# Designing a minibinder for a bacterial DNA polymerase beta domain

The target is a bacterial DNA polymerase beta domain protein region.

Target sequence: MSNLERIKKILKEHKEEIREKYGVVIVGVFGSVARSEESLDSDVDILVNIEKPIGLKFFELWDYLETILERKVDLLTMQAVNKKPILKESIEKDLINV

Starting binder: EKLTVEEYVDIFVEVLKKKYGEKKAEKMAEKMIRYLEKIIDSDKVSLEEFLYHLFVAQNFDPDDKEAFKRFIEEMKEELEELQ

Predicted structure:
Amino acid sequence: MSNLERIKKILKEHKEEIREKYGVVIVGVFGSVARSEESLDSDVDILVNIEKPIGLKFFELWDYLETILERKVDLLTMQAVNKKPILKESIEKDLINV
Amino acid sequence: EKLTVEEYVDIFVEVLKKKYGEKKAEKMAEKMIRYLEKIIDSDKVSLEEFLYHLFVAQNFDPDDKEAFKRFIEEMKEELEELQ
Repeated sequence: MSNLERIKKILKEHKEEIREKYGVVIVGVFGSVARSEESLDSDVDILVNIEKPIGLKFFELWDYLETILERKVDLLTMQAVNKKPILKESIEKDLINV
Repeated sequence: EKLTVEEYVDIFVEVLKKKYGEKKAEKMAEKMIRYLEKIIDSDKVSLEEFLYHLFVAQNFDPDDKEAFKRFIEEMKEELEELQ
């Protein structure tokens, strides 16, 4: 199983739990992992949609994602990305939905 | 008055420790630093600018100014309790 497929599988398995516990919907994976260009130590770039403000639990969620993936994660929200058009276009090019 | 992201996070870690315990608070603080240092280009920022970026990281509705005001007030109150 590829690194990308393992990451997608884990995220899909936890998607409903994360939505129920944090109010966050996992959108997808992007960046070097999505392009199959990552090294073993590369960060996993994950895009999420936060449906309601969750306060500092955002950083708790980030740590949880690193725990279940056993990898460093670079976590971005749709809100932050939508404010940066050039970044948004780059992410949409690479994005693999989960 | 302006501080670095790390200096603000060091102050906030005491708030996190009260709410989440020391181990979890340190992991959360690490994430705060990693995130905010990507967003904030300046060496030092005001407390309001720090809280604004922290607030946006939580994907708050930019039109809900009352939520932002409440967040600012809550953070100021928590910081005062530590002093």

All structures and binding outcomes here are computational estimates, and none has been measured.

## 1. Lys27 to Arg

Problem: What happens when Lys27, in the binder's second helix, becomes Arg?

Solution: The edit is predicted to be helpful. Lys27 rests against target Asp63, while Arg keeps that contact and adds a salt bridge. Its longer reach and broad charged tip probably suit the carboxylate. This candidate becomes the baseline, the best design so far.

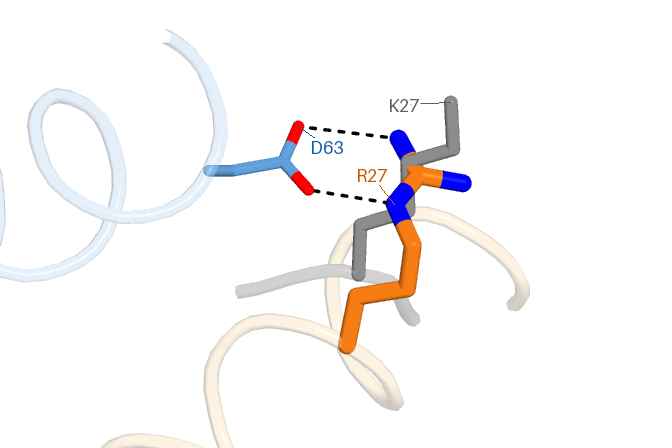
Lys27 to Arg beside target Asp63, with the old side chain gray, the new one orange and target residues blue. Each close-up shows one of several predicted models, with close polar atoms joined by dashes; the description keeps to bonds found in a majority of the models.

## 2. Tyr35 to Phe and Phe60 to Asp

Problem: How does the binder fare with Tyr35 to Phe in helix 2 and Phe60 to Asp in a loop?

Solution: The pair is computed to be favorable, and both edits are carried forward. Phe35 loses tyrosine's hydrogen bond to target Thr77 but stays against the hydrophobic Phe58, Trp62 and Leu76. Whereas Phe60 touches only target Pro53, Asp60 lies along Ile50 through Pro53 and hydrogen-bonds through its backbone to Gln79. A polar residue may fit this loop better, though neither edit can be credited alone.

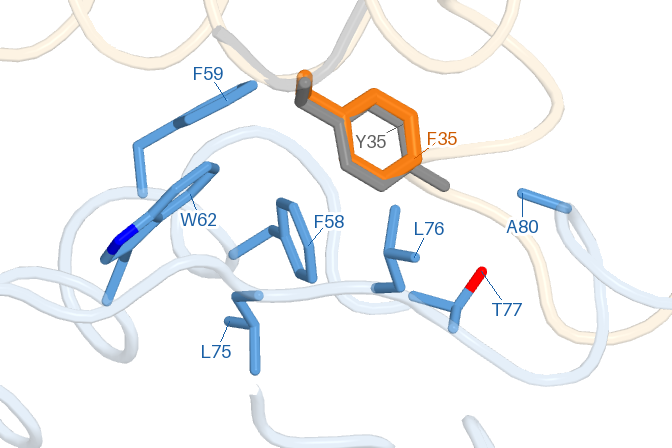
Tyr35 to Phe among target residues including Phe58, Trp62, Leu76 and Thr77.

## 3. Lys24 to His and Asp60 to Asn

Problem: What follows from Lys24 to His in binder helix 2, together with Asp60 to Asn in the loop?

Solution: The predicted effect is negative, so the baseline stands. The usually uncharged His24 loses lysine's salt bridge to target Glu60, and Asn60 lets go of target Ile50 through Pro53 and Gln79. Binder Asn59 picks up Ile50 and Gln79, but binder Gln58 loses backbone hydrogen bonds to target Ile54 and Gly55. Either edit could be responsible.

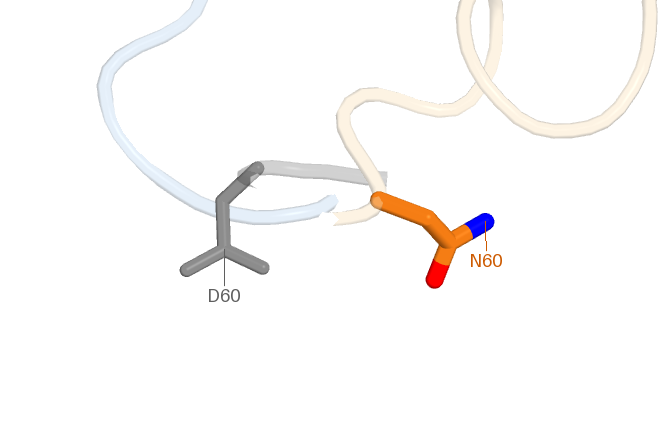
Asp60 to Asn, with the old binder laid onto the new pose and no target residue close enough to draw.

## 4. Lys69 to Val

Problem: Does replacing Lys69 with Val in binder helix 4 matter?

Solution: The edit is predicted to be neutral. Neither side chain keeps in touch with the target, which probably explains why the charge is dispensable. The baseline retains Lys69.

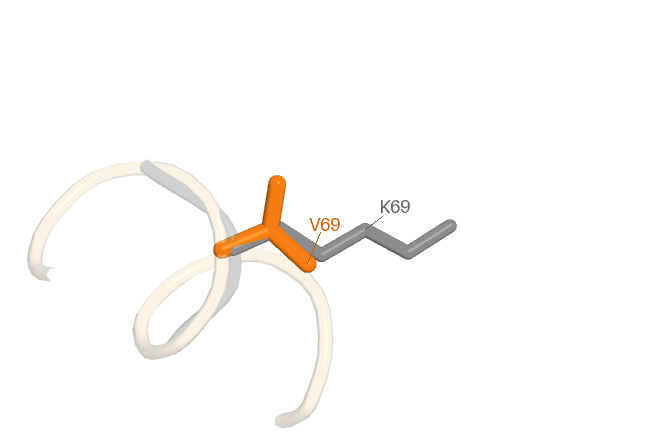
Lys69 to Val, with no target residue near enough to show.

## 5. Phe35 to Val

Problem: What is the effect of shrinking binder Phe35 to Val?

Solution: In silico, this candidate roughly matches the baseline, which keeps Phe35. Val leaves target Phe58, Trp62 and Leu76 and touches Phe59 instead. The binder repositions, with its Tyr20 gaining a hydrogen bond to target Glu60 and its Arg34 losing a salt bridge to target Asp74. The rearrangement may compensate for the missing ring.

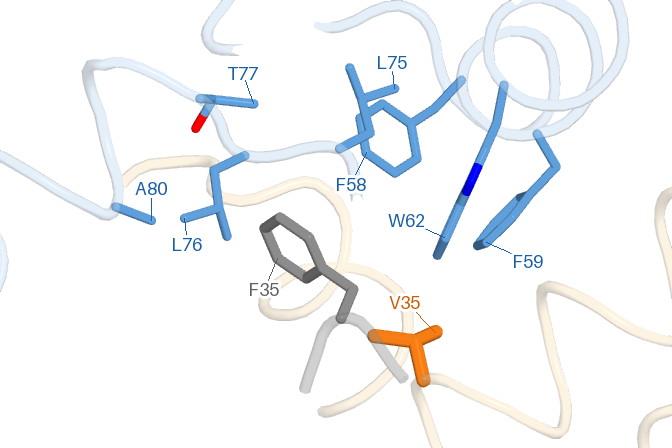
Phe35 to Val near target residues including Phe58, Phe59, Trp62 and Leu76.

## 6. Tyr20 to Trp

Problem: How does Tyr20 to Trp, in binder helix 1, compare?

Solution: The larger ring is predicted to be harmless but no better. Like Tyr, Trp lies against target Leu56, and it also reaches and hydrogen-bonds to Glu60. The added contacts do not account for the flat result. Tyr20 stays.

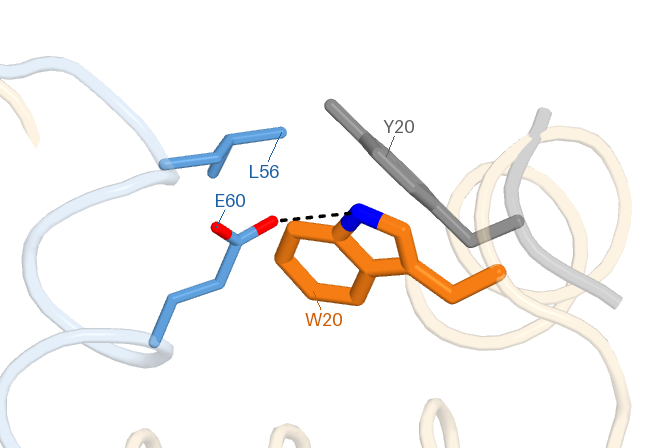
Tyr20 to Trp beside target Leu56 and Glu60.

## 7. Ile39 to Leu and Tyr52 to Arg

Problem: What comes of Ile39 to Leu in binder helix 2 with Tyr52 to Arg in helix 3?

Solution: The computed effect is negligible, and neither edit is kept. Leu39, similar in size and chemistry to Ile, preserves contact with target Ala80 and Lys84, including a backbone hydrogen bond to Lys84. Tyr52 only grazes target Lys83, so little seems lost when Arg52 makes no lasting contact.

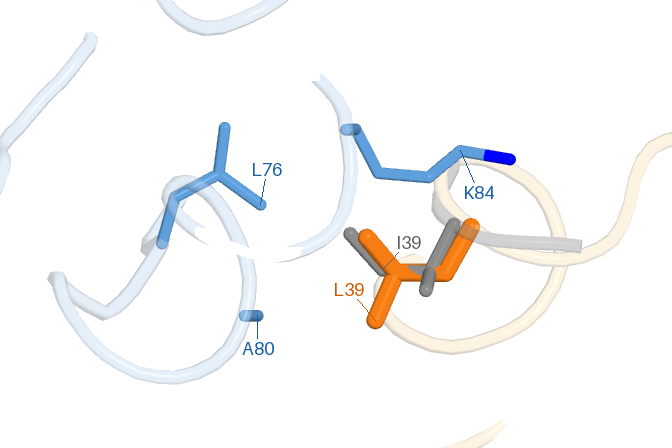
Ile39 to Leu near target Leu76, Ala80 and Lys84.

## 8. Arg34 to Lys

Problem: What does exchanging Arg34 for Lys in binder helix 2 do?

Solution: The edit is predicted to be strongly beneficial and enters the baseline. Arg34 forms salt bridges with target Asp43, Glu66 and Asp74 and hydrogen-bonds to the Val73 backbone, but sits near the positive Lys72. Lys34 retains only the Asp43 bridge and a contact with Trp62.

The binder also settles differently: its Tyr20 moves from target Leu56 to hydrogen-bond with Glu60, while its Lys24 releases Glu60. Relief of charge repulsion or a better overall fit may outweigh the lost bonds.

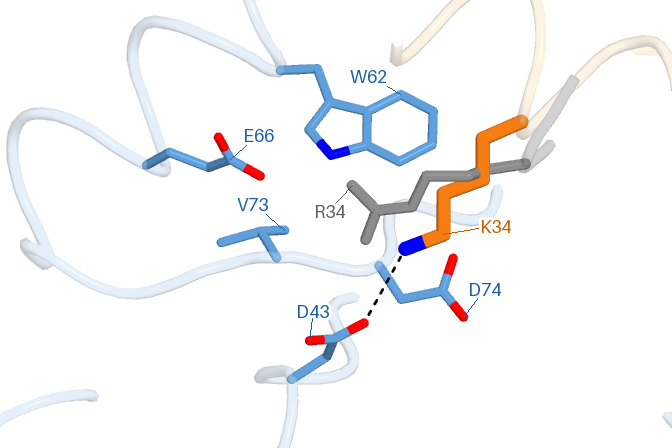
Arg34 to Lys among target Asp43, Trp62, Glu66, Val73 and Asp74.

## 9. Lys31 to Tyr and Val56 to Ala

Problem: What results from Lys31 to Tyr in binder helix 2 plus Val56 to Ala in helix 3?

Solution: This candidate outperforms the baseline in silico and replaces it. Tyr31 trades lysine's salt bridges to target Asp63 and Glu66 for hydrogen bonds, stays against Trp62 and adds Phe59. A ring with a hydroxyl plausibly suits this border between aromatic and acidic residues. Ala56 loses valine's side-chain contact with target Lys83 but keeps the backbone hydrogen bond. Each edit's share of the gain is unknown.

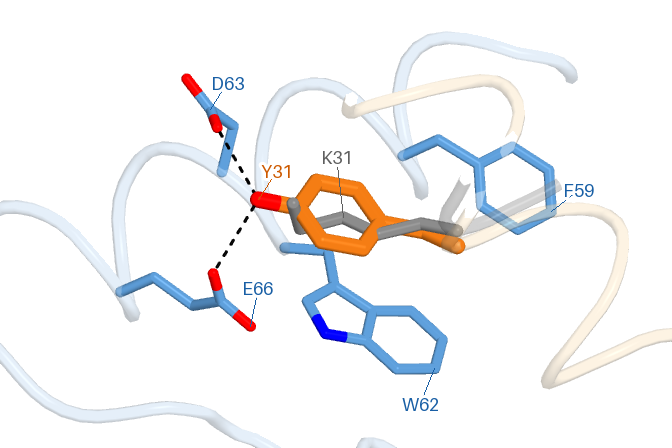
Lys31 to Tyr beside target Phe59, Trp62, Asp63 and Glu66.

## 10. Asp43 to Pro and Leu79 to Val

Problem: How does the binder respond to Asp43 to Pro in a loop and Leu79 to Val in helix 4?

Solution: Together they are computed to be neutral. Neither position engages the target before or after, so a stiffer loop and a smaller side chain apparently matter little. Both edits are set aside.

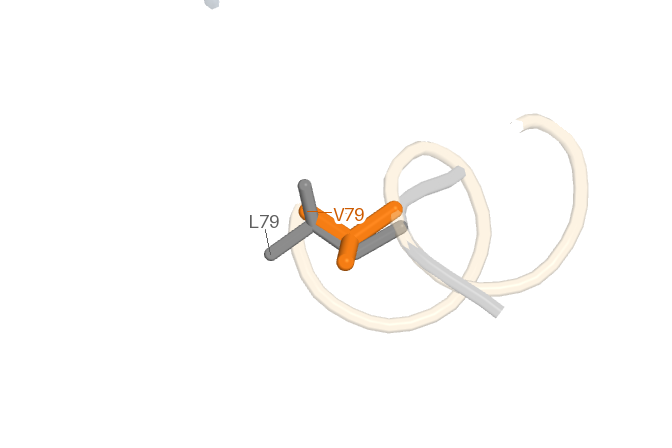
Leu79 to Val, with no target residue within drawing range.

## 11. Glu26 to Asn

Problem: What if Glu26, in binder helix 2, becomes Asn?

Solution: No appreciable effect is predicted. Although this helix carries much of the interface, neither Glu nor Asn here holds on to the target. The baseline keeps Glu26.

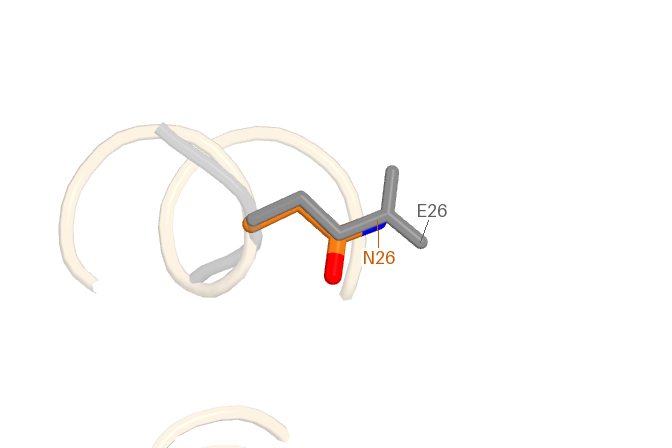
Glu26 to Asn, with no target residue close enough to appear.

## 12. Met32 to Val

Problem: How does Met32 to Val, in the same helix, turn out?

Solution: The edit is predicted to be severely deleterious, and Met32 stays. Methionine spans target Leu56 and Phe59, whereas the shorter valine reaches only Phe59. It probably leaves a gap in the hydrophobic interface, and its branched shape is also less suited to a helix.

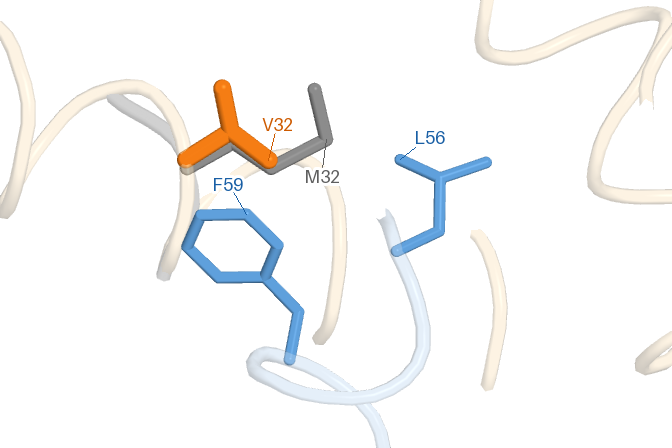
Met32 to Val beside target Leu56 and Phe59.

## 13. Ser46 to Thr

Problem: Does Ser46 to Thr, in a binder loop, make a difference?

Solution: The added methyl group is predicted to be harmless. Neither residue has a stable partner on the target, and the baseline remains as it is.

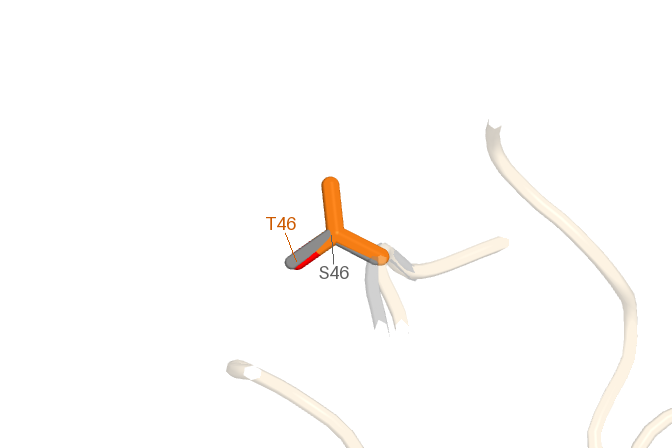
Ser46 to Thr, with no target residue nearby to draw.

## 14. Asp10 to Glu

Problem: What does lengthening Asp10 to Glu in binder helix 1 change?

Solution: The candidate performs about like the baseline in silico and is not adopted. The charge is conserved, and neither acid makes sustained contact with the target.

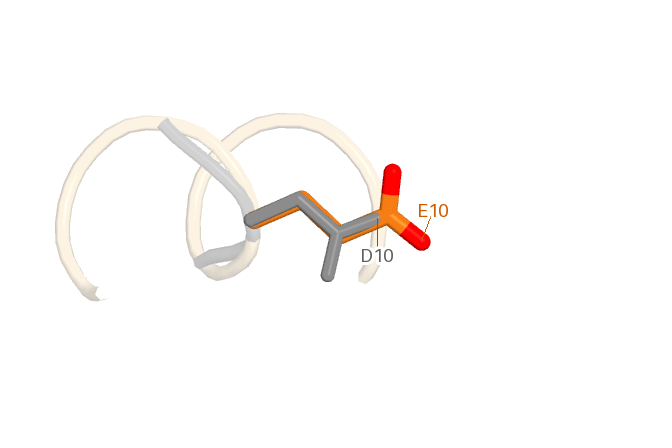
Asp10 to Glu, with no target residue in range.

## 15. Asn59 to Thr and Phe68 to Met

Problem: What is the outcome of Asn59 to Thr in a binder loop with Phe68 to Met in helix 4?

Solution: The predicted effect is neutral, so neither is retained. Asn59 leans on target Pro53, while Thr only brushes Pro53, Gln79 and Lys83, suggesting that a snug fit here is optional. Position 68 stays out of the interface with either side chain.

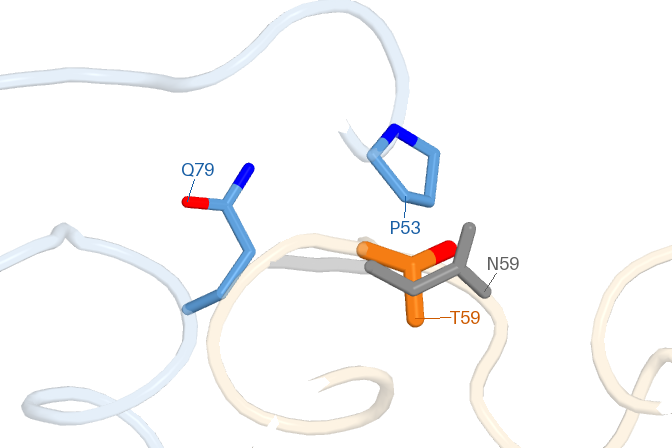
Asn59 to Thr near target Pro53 and Gln79.

## 16. Met28 to Arg

Problem: What happens when Met28, in binder helix 2, becomes Arg?

Solution: The edit is computed to be unfavorable, and the baseline holds. Arg still touches target Phe59 and Glu60 but forms no salt bridge. Meanwhile binder Tyr20 loses its hydrogen bond to Glu60, and binder Lys24 leaves target Asp63. The bulky charged group probably unsettles its neighbors in a spot better suited to a nonpolar side chain.

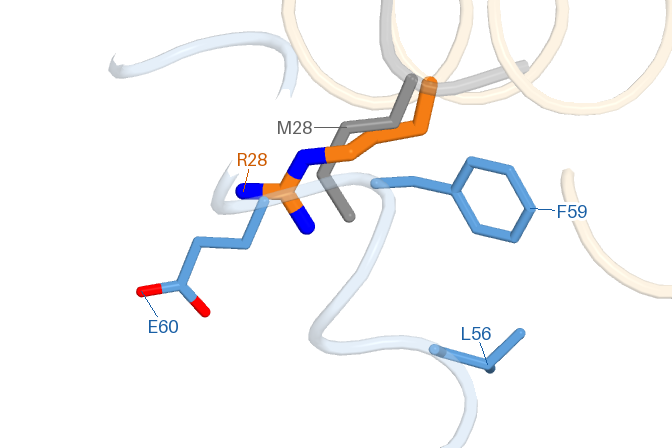
Met28 to Arg beside target Leu56, Phe59 and Glu60.

## 17. Lys23 to Asp and Ile72 to Leu

Problem: What do Lys23 to Asp in binder helix 2 and Ile72 to Leu in helix 4 do together?

Solution: They are predicted to leave binding much the same and are not kept. Neither position contacts the target consistently, which may be why even a charge reversal is tolerated.

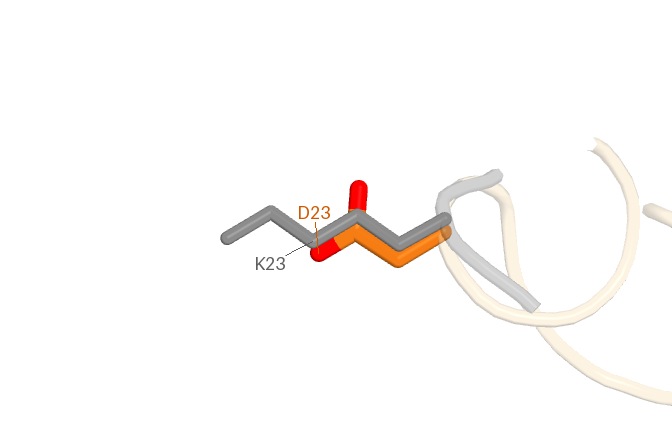
Lys23 to Asp, with no target residue close enough to show.

## The final design and what the target wants

Candidate 9 is the best overall and far outperforms the starting binder in silico, with a confidently predicted interface. It carries Lys27 to Arg, Lys31 to Tyr, Arg34 to Lys, Tyr35 to Phe, Val56 to Ala and Phe60 to Asp.

Final binder: EKLTVEEYVDIFVEVLKKKYGEKKAERMAEYMIKFLEKIIDSDKVSLEEFLYHLFAAQNDDPDDKEAFKRFIEEMKEELEELQ

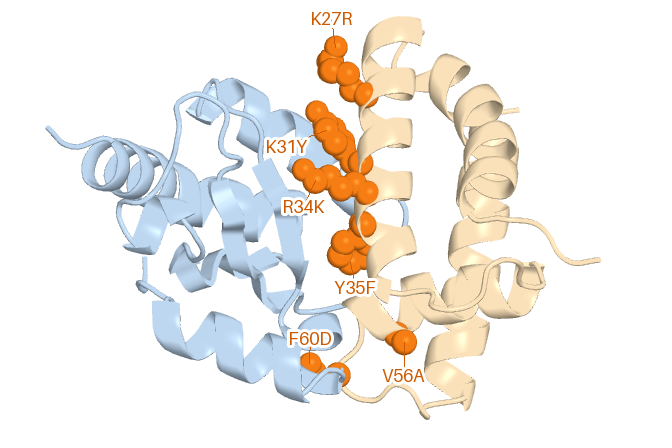
The final complex, with the target pale blue, the binder pale orange and side chains that differ from the start as orange spheres.

The predictions favor a hydrophobic center over target Leu56, Phe58, Phe59 and Trp62. Binder positions 28 and 32 do best with long, nonpolar methionines, while position 35 accepts either Phe or Val.

Around that center, they favor partners for the target's acids: binder Arg27 for Asp63, Lys34 for Asp43, Lys38 for Asp74 and an aromatic hydrogen-bond donor at position 20 for Glu60. Binder Tyr31 spans the aromatic and acidic surfaces, and Ala56 through Asp60 contribute hydrogen bonds, many involving backbone atoms, although the edits there and at 31 are tested only in pairs.

The predictions argue against shortening binder Met32 to Val, placing Arg at 28 or 34, and combining His24 with Asn60. Extra salt bridges do not guarantee better predicted binding, and the edits away from the interface offer no computed gain.